# Tuning a minibinder against an AbiEi family antitoxin

The starting design is a 72-residue minibinder with three helices and two strands. It sits against an exposed strand and neighboring helices of its target, a type IV toxin-antitoxin system AbiEi family antitoxin from Pseudomonadota.

Target sequence, possibly a single domain: MLQELERREWCESQGAGRTKRRRLVQPGKLLDEWAEHWRQRDVNRSRWYTFVEHPRLLIDRLSELVKESGVDFPWAFTGAAAANIYAPLLPHVDSAEIIVPPGYATILGTTLNMKPAPKGSNVTIVERGGASLQFRECSPLHSPYFASPYIQYLDLLDGRGRNKELAIHLRERLEQKWVTA

Starting binder: SYRERAKKLLKRFIRENVDEDDDDDDEERASKILKSLLDKFRSEGFEVDDAFEALFEAANVDDNGSIVFYVQ

In silico complex, binder last:
């Protein structure tokens, strides 16, 4: 036991000689700086409605519809529904947010036969590119794409509904990953 | 790919602009380096979010809770 621990420390010391360490900033401060940049941008949102027999299955239903539609542009779930899947807090989330490239919101909405719904929407489509789509993750067993948990966190900072509670909970999960990584 | 290019840009930036011996957790230093990183990403056709994602993807956390990078 003790001998193995000492050997591990010796190996890390040897690796550090070849792999140089560079320090920059605490990860919490880094994420807060990102949030400040995030708040300064305009958000292109459109609100839609789609019927789903069981509202808590909305994400699953949308995943099926998008996959079956054969759309050829990138997309990803974000917001409360994605965050509650990544770091569960609420029993369910009855709405979904989907990121698509600029100019593709109406294309997705009409392709999935959704109705524009300024009131009573259960789907929000956000037009955004870059990291929101390029750093998305895909489940190995399922086809849905999710924005990175950092993007999900930033999308929760608008304070709508239970987003504040979800953001706090997701932030705690991310901070725990930083310690164990 | 776009993601891999962002990560390579970050790795090059860290190697060139963050001193190995600079273990100081100075907020002013960190802010200046971060600003330069964001400017570099923009000049290479990336967005600010790409730099932050690359940082979190490439980063490790040391005993002091700081983001550290290992470069060859």
């Amino acid at each position: 036991m003790l001998q193995e621990l000492e050997r591990r420390e010796w190996c890390e010391s040897q690796g550090a000689g070849r792999t140089k360490r560079r320090r920059l900033v605490q990860p919490g401060k880094l994420l807060d700086e990102w949030a400040e940049h995030w708040r300064q941008r305009d958000v292109n949102r459109s609100r839609w409605y789609t019927f789903v027999e069981h509202p808590r299955l909305l994400i699953d239903r949308l995943s099926e519809l998008v996959k079956e539609s054969g759309v050829d542009f990138p997309w990803a779930f974000t917001g409360a529904a994605a965050a509650n899947i990544y770091a569960p807090l609420l029993p369910h989330v009855d709405s979904a947010e989907i990121i698509v490239p600029p100019g593709y919101a109406t294309i997705l909405g009409t392709t999935l036969n959704m109705k524009p719904a300024p009131k009573g929407s259960n789907v929000t489509i956000v037009e955004r590119g870059g990291a929101s789509l390029q750093f998305r993750e895909c489940s190995p067993l399922h086809s849905p794409y999710f924005a990175s948990p950092y993007i999900q966190y930033l999308d929760l900072l608008d304070g709508r509904g239970r987003n504040k509670e979800l953001a706090i909970h997701l932030r705690e999960r991310l901070e725990q990953k930083w310690v164990t990584a | 790919s776009y993601r891999e290019r962002a990560k390579k840009l970050l790795k090059r930036f860290i190697r060139e602009n963050v001193d190995e011996d600079d273990d100081d957790d100075d907020e002013e230093r960190a802010s200046k380096i971060l600003k330069s990183l964001l400017d570099k990403f923009r000049s290479e056709g990336f967005e600010v979010d790409d730099a932050f994602e690359a940082l979190f993807e490439a980063a490790n956390v040391d005993d002091n809770g700081s983001i550290v990078f290992y470069v060859q």

The binder's second strand pairs with the target's K20–V25 strand through backbone hydrogen bonds. From the third helix, binder F52 and F56 settle around target L30 and W34, while binder D49 forms a salt bridge with target R41.

All structures and effects here are computed rather than measured, with outcomes drawn from comparing predicted interfaces. Each design is compared with the parent sequence, the best one so far.

## 1. S31→R and S66→F

Binder S31 has no lasting partner, and S66 only grazes target R23 and V25–P27. What do larger side chains do here?

Prediction: The design ranks better and becomes the parent sequence. R31 finds no consistent contact, but F66 rests against target R23, V25 and Q26. The ring's broader surface probably helps, although neither change is tested alone.

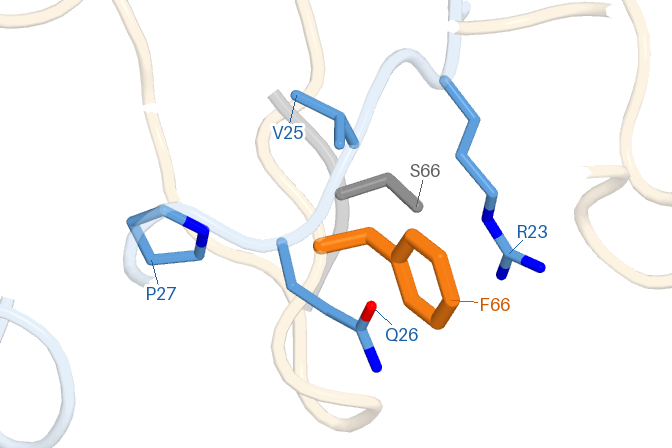
S66→F, with the old side chain gray, the new one orange, and target R23, V25, Q26 and P27 blue. These views use one predicted model apiece and draw its polar contacts as dashes; some don't hold up in repeat predictions, and the text doesn't count them.

## 2. Y2→W, F52→H, E53→R and Y70→P

Binder Y2 touches target Q134, F52 meets target L30, E33, W34 and H37, E53 hydrogen-bonds to target S148, and Y70 lies against target T19 and R21. How does replacing them play out?

Prediction: The changes are computed to be strongly unfavorable, and the binder cannot be placed reliably. Proline may disrupt the pairing strand, while histidine and arginine may suit the largely nonpolar patch poorly.

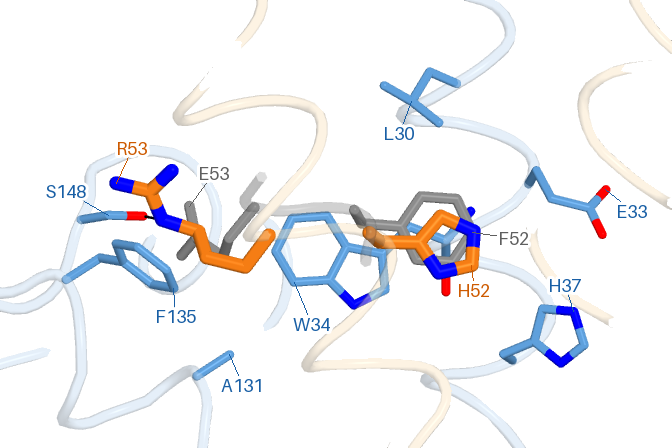
E53→R and F52→H beside target L30, W34, H37, F135 and S148.

## 3. F52→L and Y70→R

Binder F52 spans target L30, E33, W34 and H37, while Y70 contacts target T19 and R21. What happens without these rings?

Prediction: This design ranks far worse. L52 reaches only target L30 and W34, and R70 only target T19. Leucine may be too small for the patch, and arginine may be repelled by the target's basic strand.

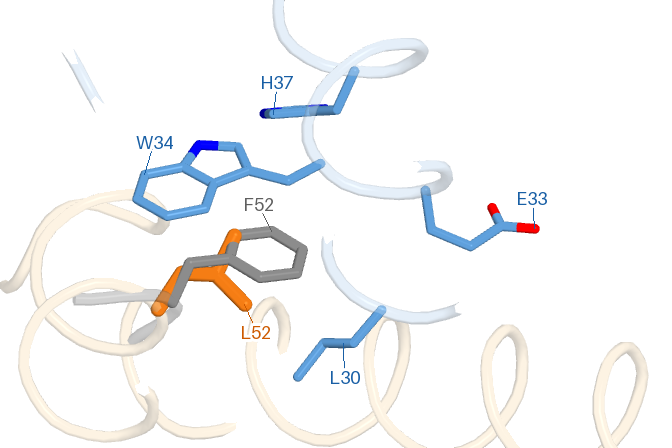
F52→L beside target L30, E33, W34 and H37.

## 4. D23→K and E27→D

Binder D23 has a backbone hydrogen bond with target R23, and E27 a salt bridge with target K29. What follows from reversing one charge and shortening the other side chain?

Prediction: The ranking is essentially unchanged, so the parent sequence stays. K23 loses its contact, but D27 keeps the bridge to target K29, suggesting that either acid can reach it.

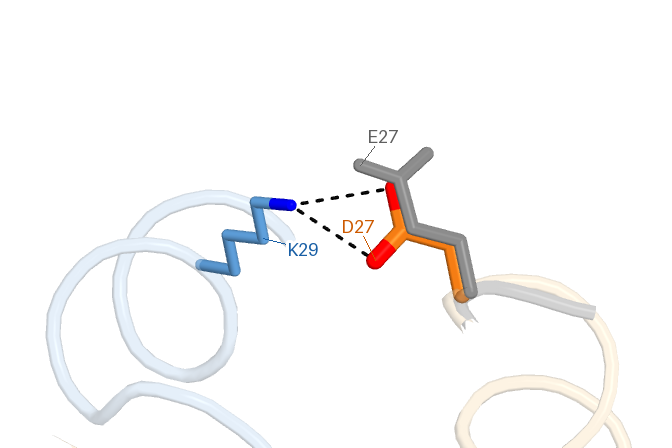
E27→D beside target K29.

## 5. E53→K and V68→Y

Binder E53 touches target W34, A131 and F135 and hydrogen-bonds to target S148. Binder V68 meets target R21 and R23. How do lysine and tyrosine compare?

Prediction: The pair is expected to reduce affinity. Y68 keeps valine's partners, while K53 lies against target W34, F135, S148 and Y150 without the hydrogen bond. Placing a positive charge in this mostly nonpolar site may be costly.

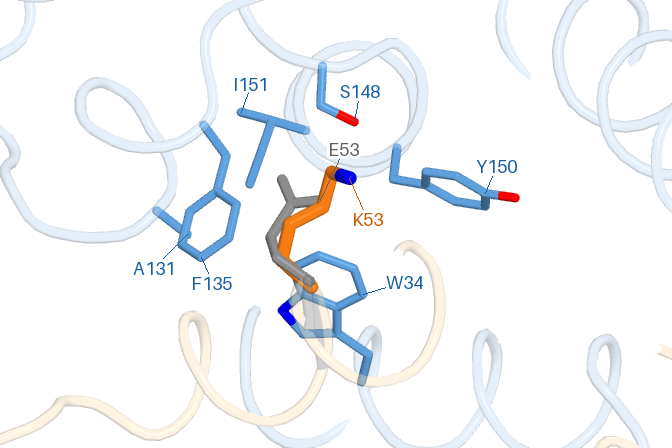
E53→K among target W34, F135, S148 and Y150.

## 6. D50→W and Q72→M

Binder D50 hydrogen-bonds to the backbone of target A131, and Q72 skims target A16. What do hydrophobic replacements bring?

Prediction: The computed effect is about neutral, and the changes are not kept. W50 covers target G130, A131, Q134 and F135, while M72 just brushes target R18. The added packing may merely offset the lost hydrogen bond and binder Y2's lost contact with target Q134.

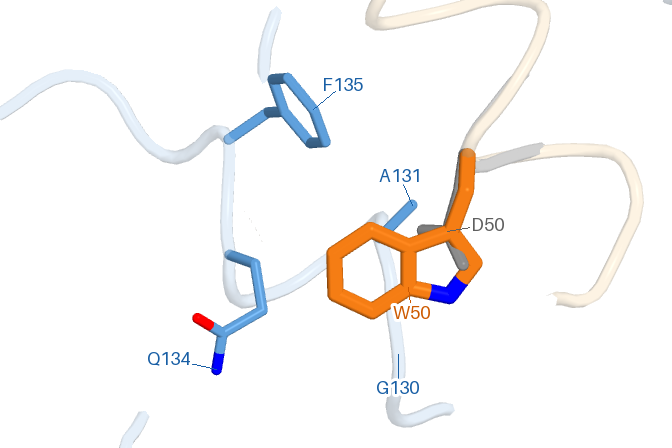
D50→W beside target G130, A131, Q134 and F135.

## 7. E20→A, E53→M, E57→R and I67→L

Binder E20 touches target K20 and R22, E53 sits by target W34 and F135, E57 grazes target F135, and I67 meets target V25 and P27. How does this combination fare?

Prediction: It is expected to enhance affinity and becomes the parent sequence. M53 gives up the hydrogen bond to target S148 but reaches target I151. R57 forms a salt bridge with target E6 and leans on target W10 and F135. L67 adds target L30, and A20 keeps its neighbors. Binder K7 and A54 also gain target W10, while binder K11 pairs with target E12. A better nonpolar fit and a wider interface are plausible causes, but no change is isolated.

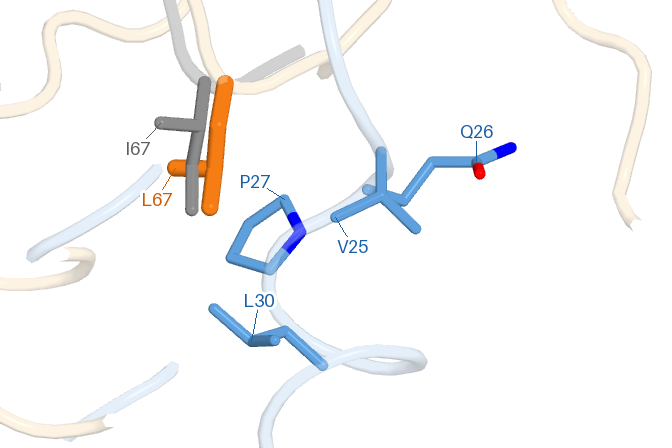
I67→L beside target V25, Q26, P27 and L30.

## 8. N60→E and Y70→E

Binder N60 now hydrogen-bonds to the backbone of target E12, and Y70 spreads across target E12–Q14, T19 and R21. How does glutamate do at both positions?

Prediction: The design ranks worse. E60 disengages, E70 retains only target T19, and binder K11 loses its bridge to target E12. Lost ring packing and repulsion from that target glutamate may both contribute.

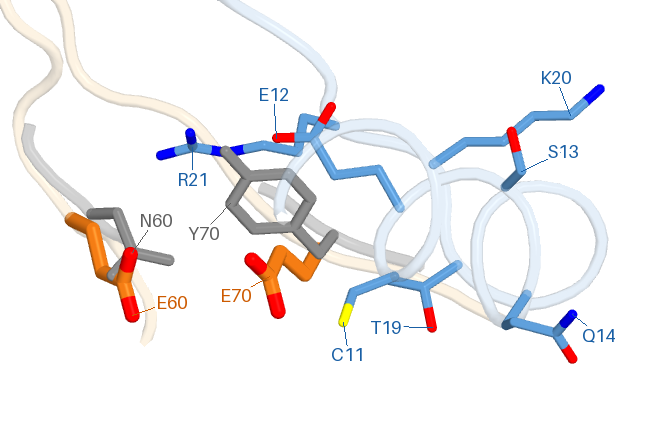
Y70→E and N60→E near target E12, S13, Q14, T19 and R21.

## 9. L38→V and Y70→N

Binder L38 touches target H37, while Y70 covers target E12–Q14, T19 and R21. What is the effect of smaller side chains?

Prediction: They are computed to be unfavorable. V38 no longer reaches the target, and N70 only skims target T19–R21. Both seem too short to preserve the packing.

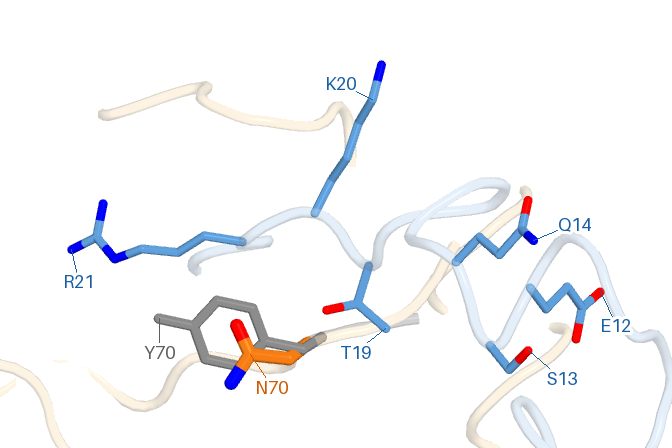
Y70→N near target E12–Q14 and T19–R21.

## 10. I14→L, V18→A, A30→H and A58→S

Binder I14 and V18 press against target R22, A30 meets target V25, and A58 brushes target W10 and C11. What comes of reshaping these contacts?

Prediction: A large drop in affinity is expected. L14 and S58 hold no lasting contacts, and A18 keeps only its backbone hydrogen bond to target R22. H30 shifts to target L24, hydrogen-bonding to its backbone. Looser packing around target R22 may outweigh that addition.

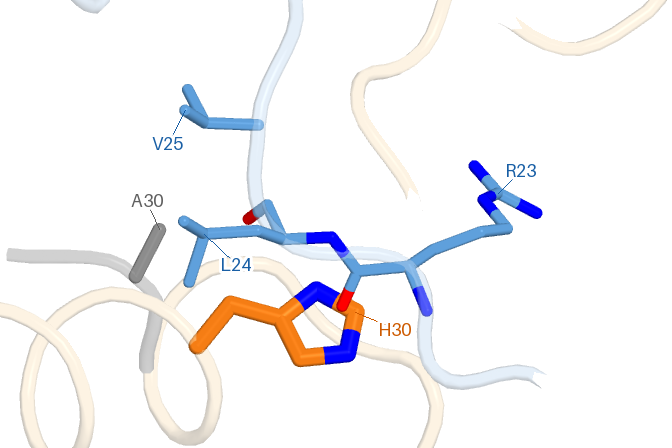
A30→H beside target R23, L24 and V25.

## 11. R31→F and F52→S

In this parent sequence, binder R31 forms a salt bridge with target E33, and F52 lies across target L30, E33, W34 and H37. What if one site gains a ring and the other loses one?

Prediction: The result ranks far worse, with no dependable binding arrangement. Serine probably leaves the central patch uncovered, though removing the salt bridge could also matter.

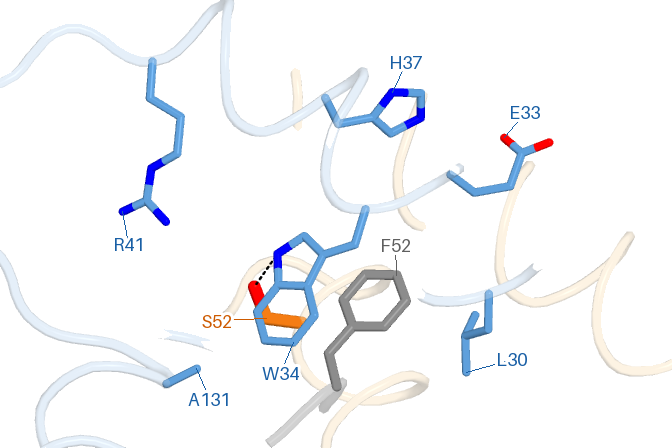
F52→S beside target L30, E33, W34 and H37.

## 12. A58→M, N60→E, F66→Y and L67→A

Binder A58 grazes target W10 and C11, and N60 bonds to target E12. Binder F66 touches target R23, V25 and Q26, and L67 target V25, P27 and L30. How does the interface respond?

Prediction: It ranks about level with the parent sequence, which is retained. M58 and E60 make no persistent contacts, and Y66 keeps the same partners. A67 loses side-chain packing but still hydrogen-bonds to the backbone of target L24 and V25, suggesting that strand pairing matters more here than bulk.

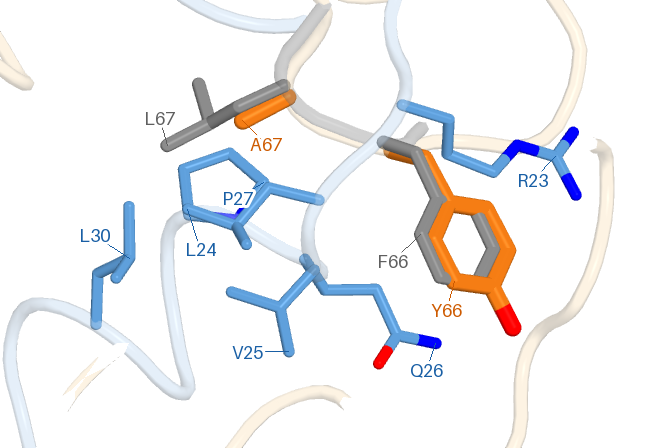
L67→A and F66→Y along target R23–P27 and L30.

## 13. D23→K, E47→T, D63→S and Y70→D

Binder D23 now forms salt bridges with target R21 and R23, E47 skims target G129 and G130, and D63 has no regular partner. Binder Y70 covers target E12–Q14, T19 and R21. What does redistributing charge do?

Prediction: The set is computed to be unfavorable. K23, T47 and S63 do not engage, and D70 merely brushes target K20. Because D23→K was tolerated in design 4, albeit in an earlier parent sequence, losing tyrosine is the likelier cause.

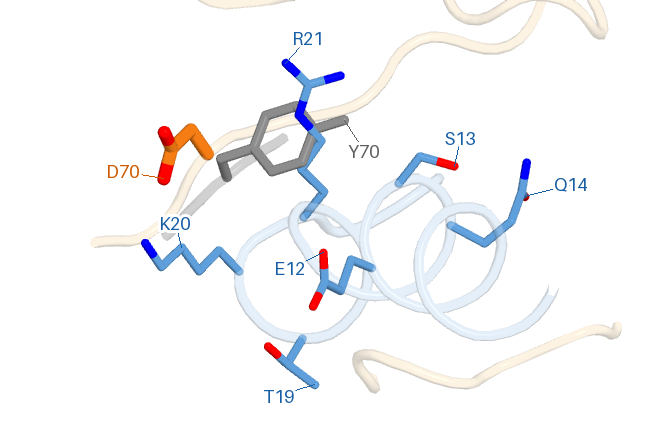
Y70→D near target E12–Q14 and T19–R21.

## 14. R15→Q, A20→D, D22→E and A58→I

Binder R15 has a backbone hydrogen bond with target R22, and A20 touches target K20 and R22. Binder D22 lightly contacts target R23, as A58 does target W10 and C11. Where does this design land?

Prediction: It ranks far worse. Q15 only grazes target R22, D20 loses target K20, and E22 and I58 lack stable partners. Salt bridges to target E6 and E12 also disappear. The binder may shift, but the contacts do not reveal which change is responsible.

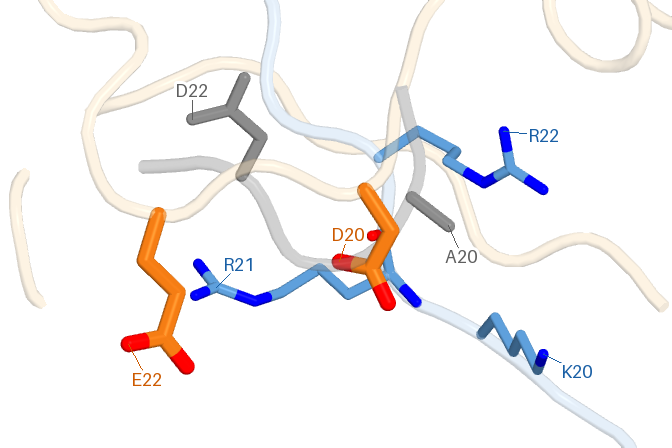
A20→D and D22→E near target K20, R21 and R22.

## 15. E47→S, R57→W, A58→W and F69→E

Binder R57 engages target E6, W10 and F135, and F69 rests on target L24. Binder E47 skims target G129 and G130, and A58 target W10 and C11. What happens when rings and charges are rearranged?

Prediction: The changes are expected to reduce affinity sharply. S47 is disengaged, W57 keeps only target F135, and W58 meets target W10 and F135. E69 preserves strand pairing but leaves target L24. The new packing apparently cannot replace that nonpolar contact and the bridge to target E6.

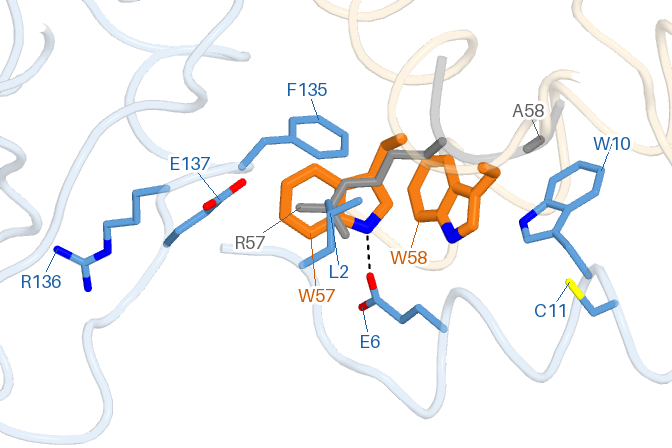
R57→W and A58→W near target E6, W10, C11 and F135.

## The resulting binder

Design 7 is the best overall, ranking better than the start with a confidently predicted interface. It carries S31→R and S66→F from design 1, plus E20→A, E53→M, E57→R and I67→L.

Final binder: SYRERAKKLLKRFIRENVDADDDDDDEERARKILKSLLDKFRSEGFEVDDAFMALFRAANVDDNGFLVFYVQ

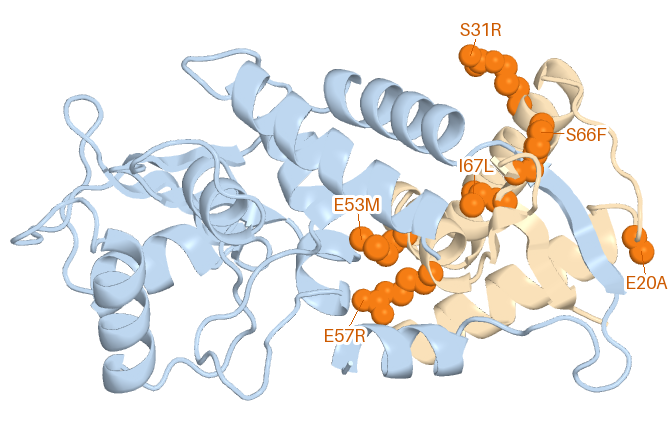
The whole final complex, with the target pale blue, the binder pale orange and side chains that differ from the start as orange spheres.

## What this target wants

The predictions favor a binder strand, L67–V71, paired with target K20–V25 and furnished with aromatic side chains at binder positions 66, 69 and 70. Every design replacing Y70 ranks lower. Nearby, nonpolar binder I14 and V18 support target R22.

On the third helix, they favor phenylalanine at 52 and methionine at 53 around target W34, with arginine at 57 reaching target E6 and W10. Binder D49 and F56 also sit centrally in the modelled interface but are never varied.

The predictions argue against smaller or polar residues at binder position 52, positive charge at 53, losing the rings at 69 or 70, and loosening contacts around target R22. Since all changes come in groups, each preference remains an inference.